# Minibinder variants against a CopG family ribbon-helix-helix protein

The target was a ribbon-helix-helix protein of the CopG family, from Pseudomonadota.

Target sequence: MSTTTIRIEEALKARIAAAAERVGKSSHAFILDALSDTVERVEMDEELHRLADERWAALMQTGESVSWTDAKAYLLARAAGKKPRRPSARKPVR

Starting minibinder, 92 residues: SLLDLVKRLAKLIDEALNDKKFQDAARKAILEGTKETIKEFKSLAVDLLKKLVEEIKKVIPDPEIIKEMIPWLMEIIFFAAKDQQKKELLNQ

All structures and binding effects described here came from computation, and none was measured.

Variant 1. The predicted effect of Pro71→Asp on binding, judged against the starting design, was a large improvement. In the binder's fourth helix, Pro71 had rested against target Leu51. Aspartate kept that contact and added a salt bridge to target Arg55. Elsewhere, binder Glu75 paired with target Arg86, and binder Val53 and Phe79 reached target Met44 and Glu64, respectively. A negative charge beside the arginine probably helped, and removing a proline may also have eased strain in the helix. This variant became the incumbent, the design on which the next replacement was made.

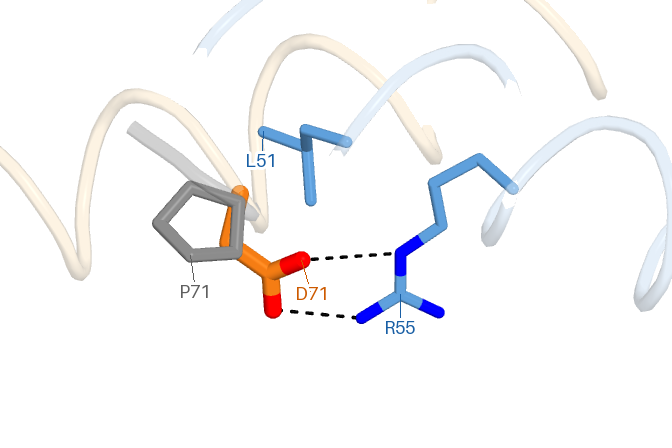
Pro71→Asp beside target Leu51 and Arg55, with the old side chain in gray, the new one in orange and target residues in blue. These views use one predicted model apiece and draw its polar contacts as dashes; the discussion ignores those that don't recur across predictions.

Variant 2. After Met74→Asp, the modelled interface was plausibly as stable as the incumbent's. Met74, on the fourth helix, had lain against target Leu51, Ala52 and Arg55. Aspartate lost the alanine contact and formed a salt bridge with the arginine, while binder Glu75 lost its own bridge to that residue. One acid seemingly took over from another, which could explain the lack of net benefit. Met74 was retained.

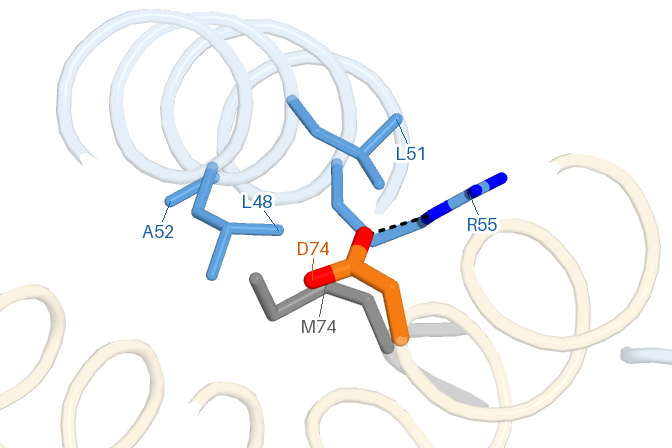
Met74→Asp with target Leu48, Leu51, Ala52 and Arg55.

Variant 3. Following Glu75→Lys, the complex showed essentially unchanged predicted binding. This fourth-helix glutamate had formed salt bridges with target Arg55 and Arg86. Lysine gave them up and, although it still touched target Arg55, placed a like charge beside it. A salt bridge gained between binder Asp14 and target Lys72 may have offset the cost, but the local contacts did not explain why the charge reversal was tolerated. The incumbent stood.

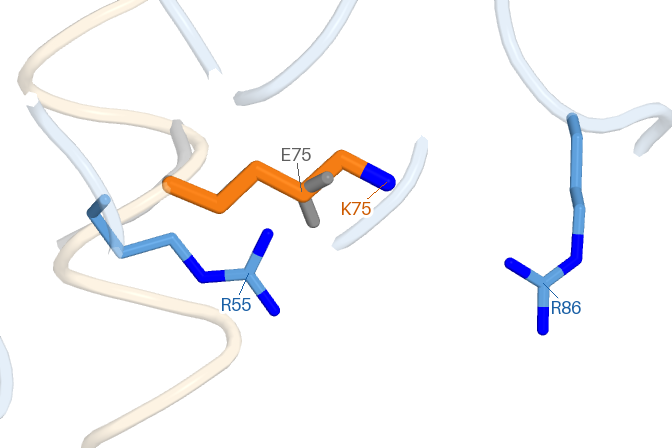
Glu75→Lys with target Arg55 and Arg86.

Variant 4. Leu2→His, assessed against the target, gave no appreciable change in predicted affinity. Leu2 sat at the start of the binder's first helix, against target Ala79, which histidine only grazed. The bridge between binder Glu75 and target Arg86 also disappeared. A small hydrophobic contact so near the end of the chain probably contributed little. The replacement was not carried forward.

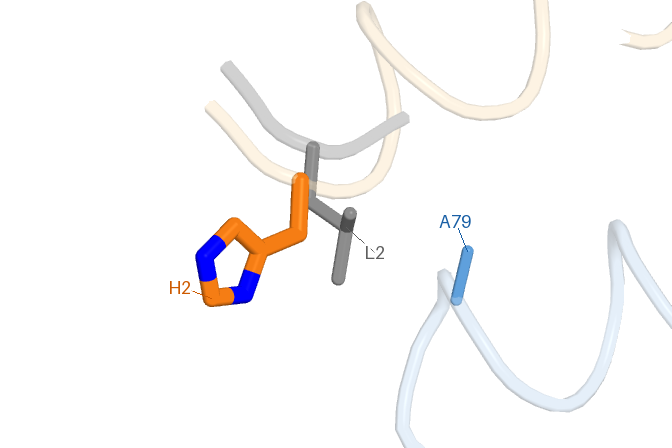
Leu2→His with target Ala79.

Variant 5. With Trp72→Glu introduced, the computed verdict for binding was improvement. The tryptophan, on the fourth helix, had leaned on target Tyr74, Leu75 and Arg86. Glutamate exchanged that packing for salt bridges with target Arg78 and Arg86. Binder Lys82 also gained a hydrogen bond to the backbone of target Glu64, while binder Asp14 lost its packing against target Trp68. The nearby arginines apparently suited an acid better than a large aromatic ring. This variant, carrying Pro71→Asp/Trp72→Glu, became the incumbent.

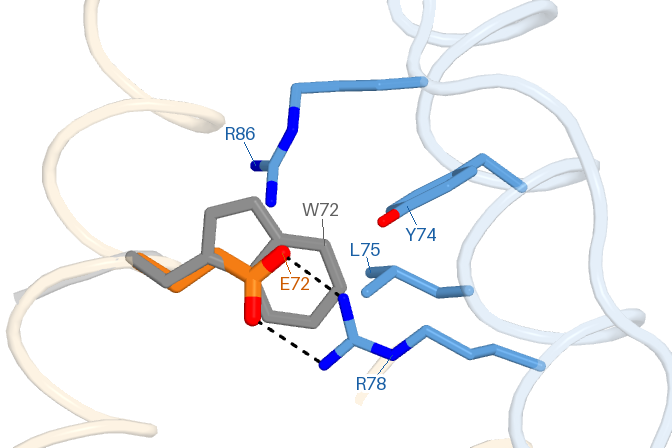
Trp72→Glu with target Tyr74, Leu75, Arg78 and Arg86.

Variant 6. Judged against the new incumbent, the predicted effect of Lys86→Thr on binding was neutral. Lys86, late in the fourth helix, had made hydrogen bonds to a target loop, at Ser65 and the backbone of Gly63. The shorter threonine lost these and touched target Pro92 instead. Hydrogen bonds from a flexible lysine compete with water and often add little, which may be why the exchange was even. Lys86 stayed.

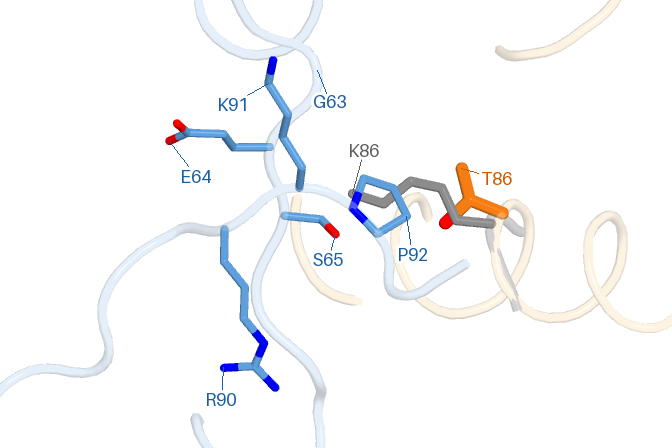
Lys86→Thr with target Gly63, Glu64, Ser65, Arg90, Lys91 and Pro92.

Variant 7. The modelled interface after Leu3→Met was plausibly as stable as before. Leu3, on the first helix, had contacted target Ala79 and Ala80, and methionine kept both while extending to target Leu76. Either hydrophobic side chain seemed adequate for this patch, with no evident reward for the longer reach. The incumbent kept Leu3.

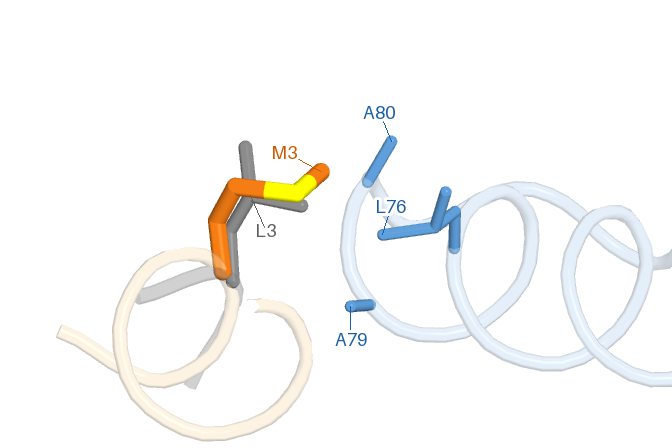
Leu3→Met with target Leu76, Ala79 and Ala80.

Variant 8. Following Val46→Gln, the complex was predicted to show greatly impaired binding. Val46, on the binder's third helix, had sat against target Leu48 and His49, and glutamine touched the same residues. Packing was lost nearby, however, between binder Lys50 and target Asp45 and between binder Ile70 and target Leu51. A longer side chain ending in a polar amide probably fitted poorly where a compact, nonpolar one had covered the target's leucine. The replacement was dropped.

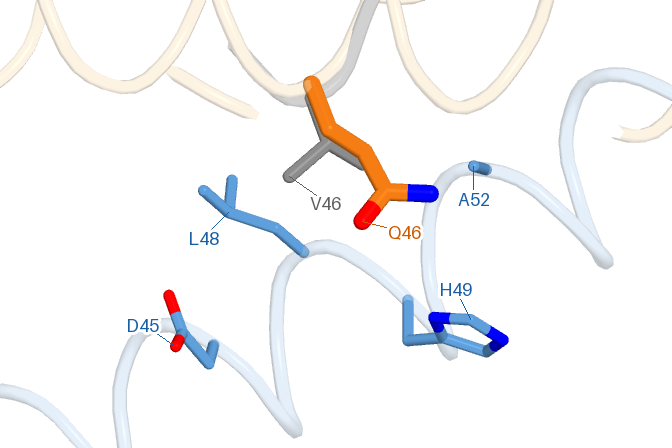
Val46→Gln with target Asp45, Leu48, His49 and Ala52.

Variant 9. Evaluated against the target, Lys82→Tyr gave a gain in predicted affinity. From the fourth helix, Lys82 had donated hydrogen bonds to the backbone of target Leu59, Thr62 and Glu64 while lying along target Leu59, Gly63 and Ser65. Tyrosine gave up the hydrogen bonds, kept the packing and extended it to target Met60 and Pro92. Its broad ring plausibly covered these nonpolar side chains well enough to outweigh the loss. Other contacts shifted both ways: binder Asp14 regained its bridge to target Lys72, for example, and binder Val53 left target Met44. The incumbent now carried Pro71→Asp/Trp72→Glu/Lys82→Tyr.

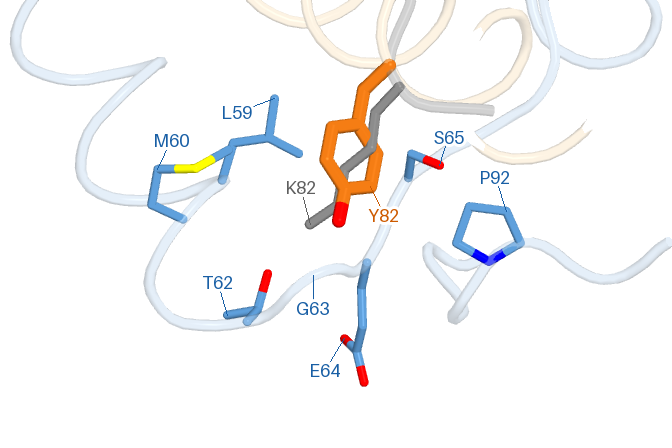
Lys82→Tyr with target Leu59, Met60, Thr62, Gly63, Glu64, Ser65 and Pro92.

Variant 10. When Leu17→Ala was introduced, the computed verdict for binding was severe impairment. Leu17 was one of the first-helix residues gathered around target Trp68. Alanine still touched the tryptophan, but a methyl group offers an indole ring much less surface than leucine does. Contacts also rearranged along the helix: binder Leu2 and Leu3 lost target Ala79 as binder Leu5 gained it, and binder Val6 traded target Leu75 for Ala80. This suggested that Leu17 both covered the ring and helped seat the helix. The leucine was retained.

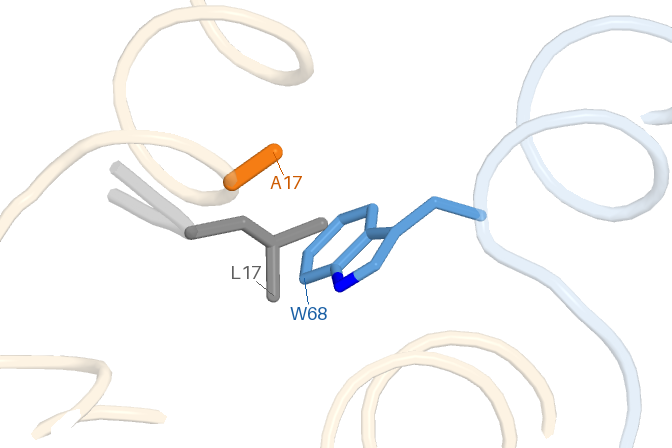
Leu17→Ala with target Trp68.

Variant 11. The expected effect of Phe79→Arg on binding, relative to the incumbent, was neutral. Phe79, on the fourth helix, had spanned target Leu59, Ser65, Val66 and Ala89, of which arginine kept only the serine. Binder Asp14 also lost its bridge to target Lys72. In return, binder Asp83 formed a hydrogen bond with target Ser65, and binder Val53 and Ile70 regained target Met44 and Leu51, respectively. Those gains may have balanced the lost aromatic packing. Phe79 remained.

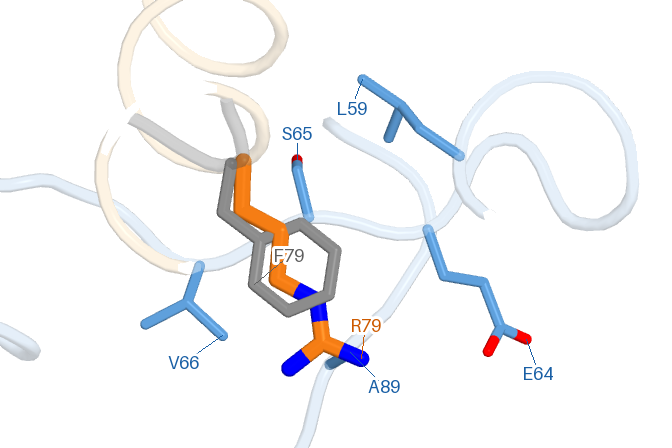
Phe79→Arg with target Leu59, Glu64, Ser65, Val66 and Ala89.

Variant 12. After Val46→Trp, the modelled interface was plausibly less stable. Tryptophan preserved valine's contacts with target Leu48 and His49 and added target Asp45. Although some contacts formed elsewhere, its third-helix neighbours suffered: binder Lys42 came away from target Ala52 and Trp56, and binder Leu49 from target Leu48. The bulky ring may have wedged the helices apart. Together with the glutamine result, this suggested that the position needed compactness as well as hydrophobicity. Val46 was kept.

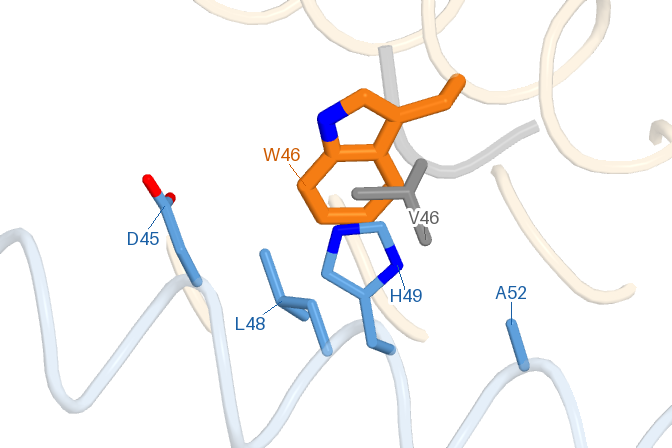
Val46→Trp with target Asp45, Leu48, His49 and Ala52.

Variant 13. Following Asn91→Gln, the complex showed about the same computed binding. Asn91, the binder's penultimate residue, had rested against target Arg94. Glutamine barely brushed that arginine, and binder Lys87 picked up a contact with target Pro92. Exchanging one amide for another near the ends of both chains probably mattered little to the main interface. The incumbent was unchanged.

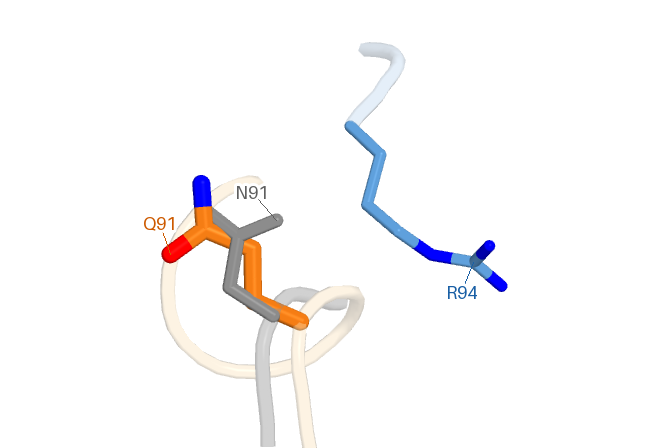
Asn91→Gln with target Arg94.

Variant 14. Asp14→Asn, assessed against the target, left predicted affinity about where it was. Asp14, on the first helix, had packed against target Trp68, hydrogen-bonded to it and formed a salt bridge with target Lys72. Asparagine preserved the tryptophan interactions but, being neutral, lost the bridge. Farther away, binder Asp83 gained a hydrogen bond to target Ser65 and a bridge to target Arg90, which also came close to the like charge of binder Lys87. The charge at position 14 appeared dispensable, or its loss was compensated. Asp14 stayed.

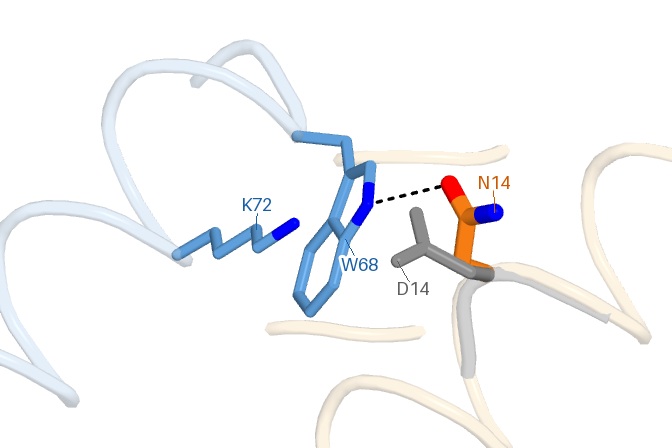
Asp14→Asn with target Trp68 and Lys72.

Variant 15. With Leu2→Val in place, the predicted verdict for binding was no change. The shorter valine made only glancing contact with target Ala79, where leucine had packed, and no other contacts shifted. As with histidine, loosening this contact at the tip of the first helix seemed to cost little. The replacement was not adopted.

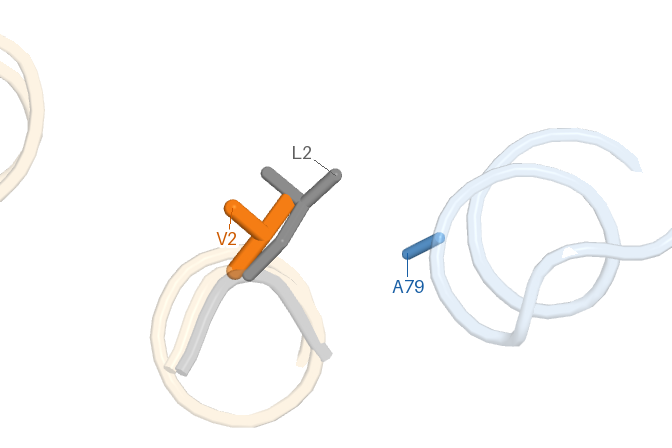
Leu2→Val with target Ala79.

Variant 16. The computed effect of Leu2→Ile on binding, judged against the incumbent, was neutral. Isoleucine matches leucine in size but branches nearer the backbone, and it scarcely reached target Ala79. The agreement among histidine, valine and isoleucine implied that binder position 2 was peripheral. Leu2 was retained.

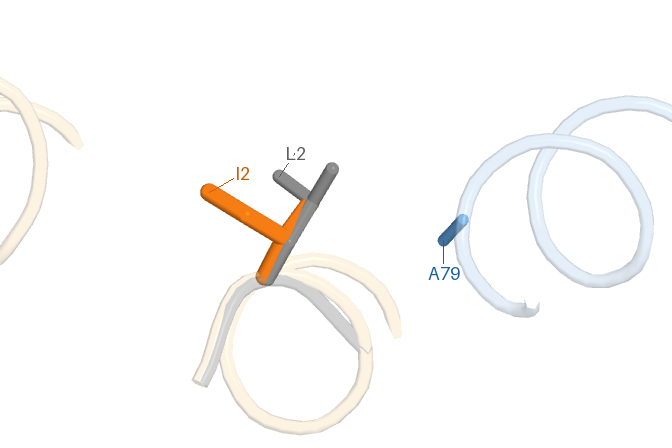
Leu2→Ile with target Ala79.

The best design overall was variant 9, Pro71→Asp/Trp72→Glu/Lys82→Tyr. Its predicted binding was far better than that of the starting design, and its interface was modelled with confidence.

Final sequence: SLLDLVKRLAKLIDEALNDKKFQDAARKAILEGTKETIKEFKSLAVDLLKKLVEEIKKVIPDPEIIKEMIDELMEIIFFAAYDQQKKELLNQ

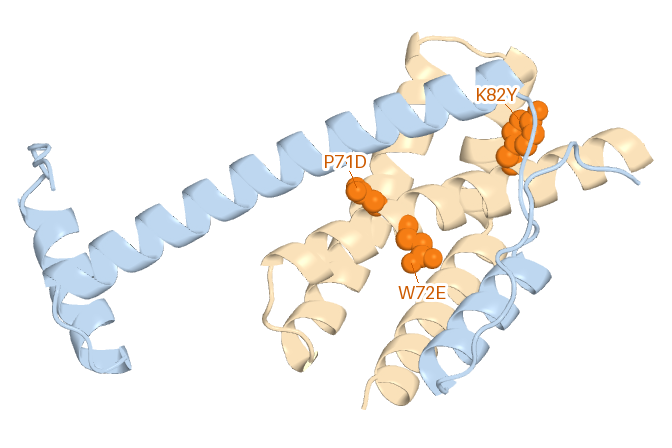
The whole final complex, with the target in pale blue, the binder in pale orange and the side chains that differ from the start as orange spheres.

The predictions favored a binder that covered the target's helices with well-fitted nonpolar side chains. Binder Ala10, Ile13, Leu17, Ile76 and Ala80 surrounded target Trp68, with aspartate or asparagine at binder position 14 supplying a hydrogen bond. Binder Val46, Leu49 and Met74 covered target Leu48. Binder Ala29, Ile38, Phe41 and Phe78 gathered around target Trp56, although no replacement tested that group. The clearest preferences were for a leucine-sized hydrophobic residue at binder position 17 and a compact nonpolar one at 46.

Along the binder's fourth helix, the predictions favored aspartate at 71, glutamate at 72 facing target Arg78 and Arg86, and tyrosine at 82 against target Leu59, Met60 and Pro92. In the final model, target Arg55 paired with binder Glu75 rather than Asp71, so the benefit at 71 may have owed something to removing proline. The replacements tried singly at binder positions 2, 3, 14, 74, 75, 79, 86 and 91 made little predicted difference, even when a salt bridge came or went. The changes to avoid, by these predictions, were trimming binder Leu17 to alanine and putting a longer polar or bulky aromatic side chain in place of binder Val46.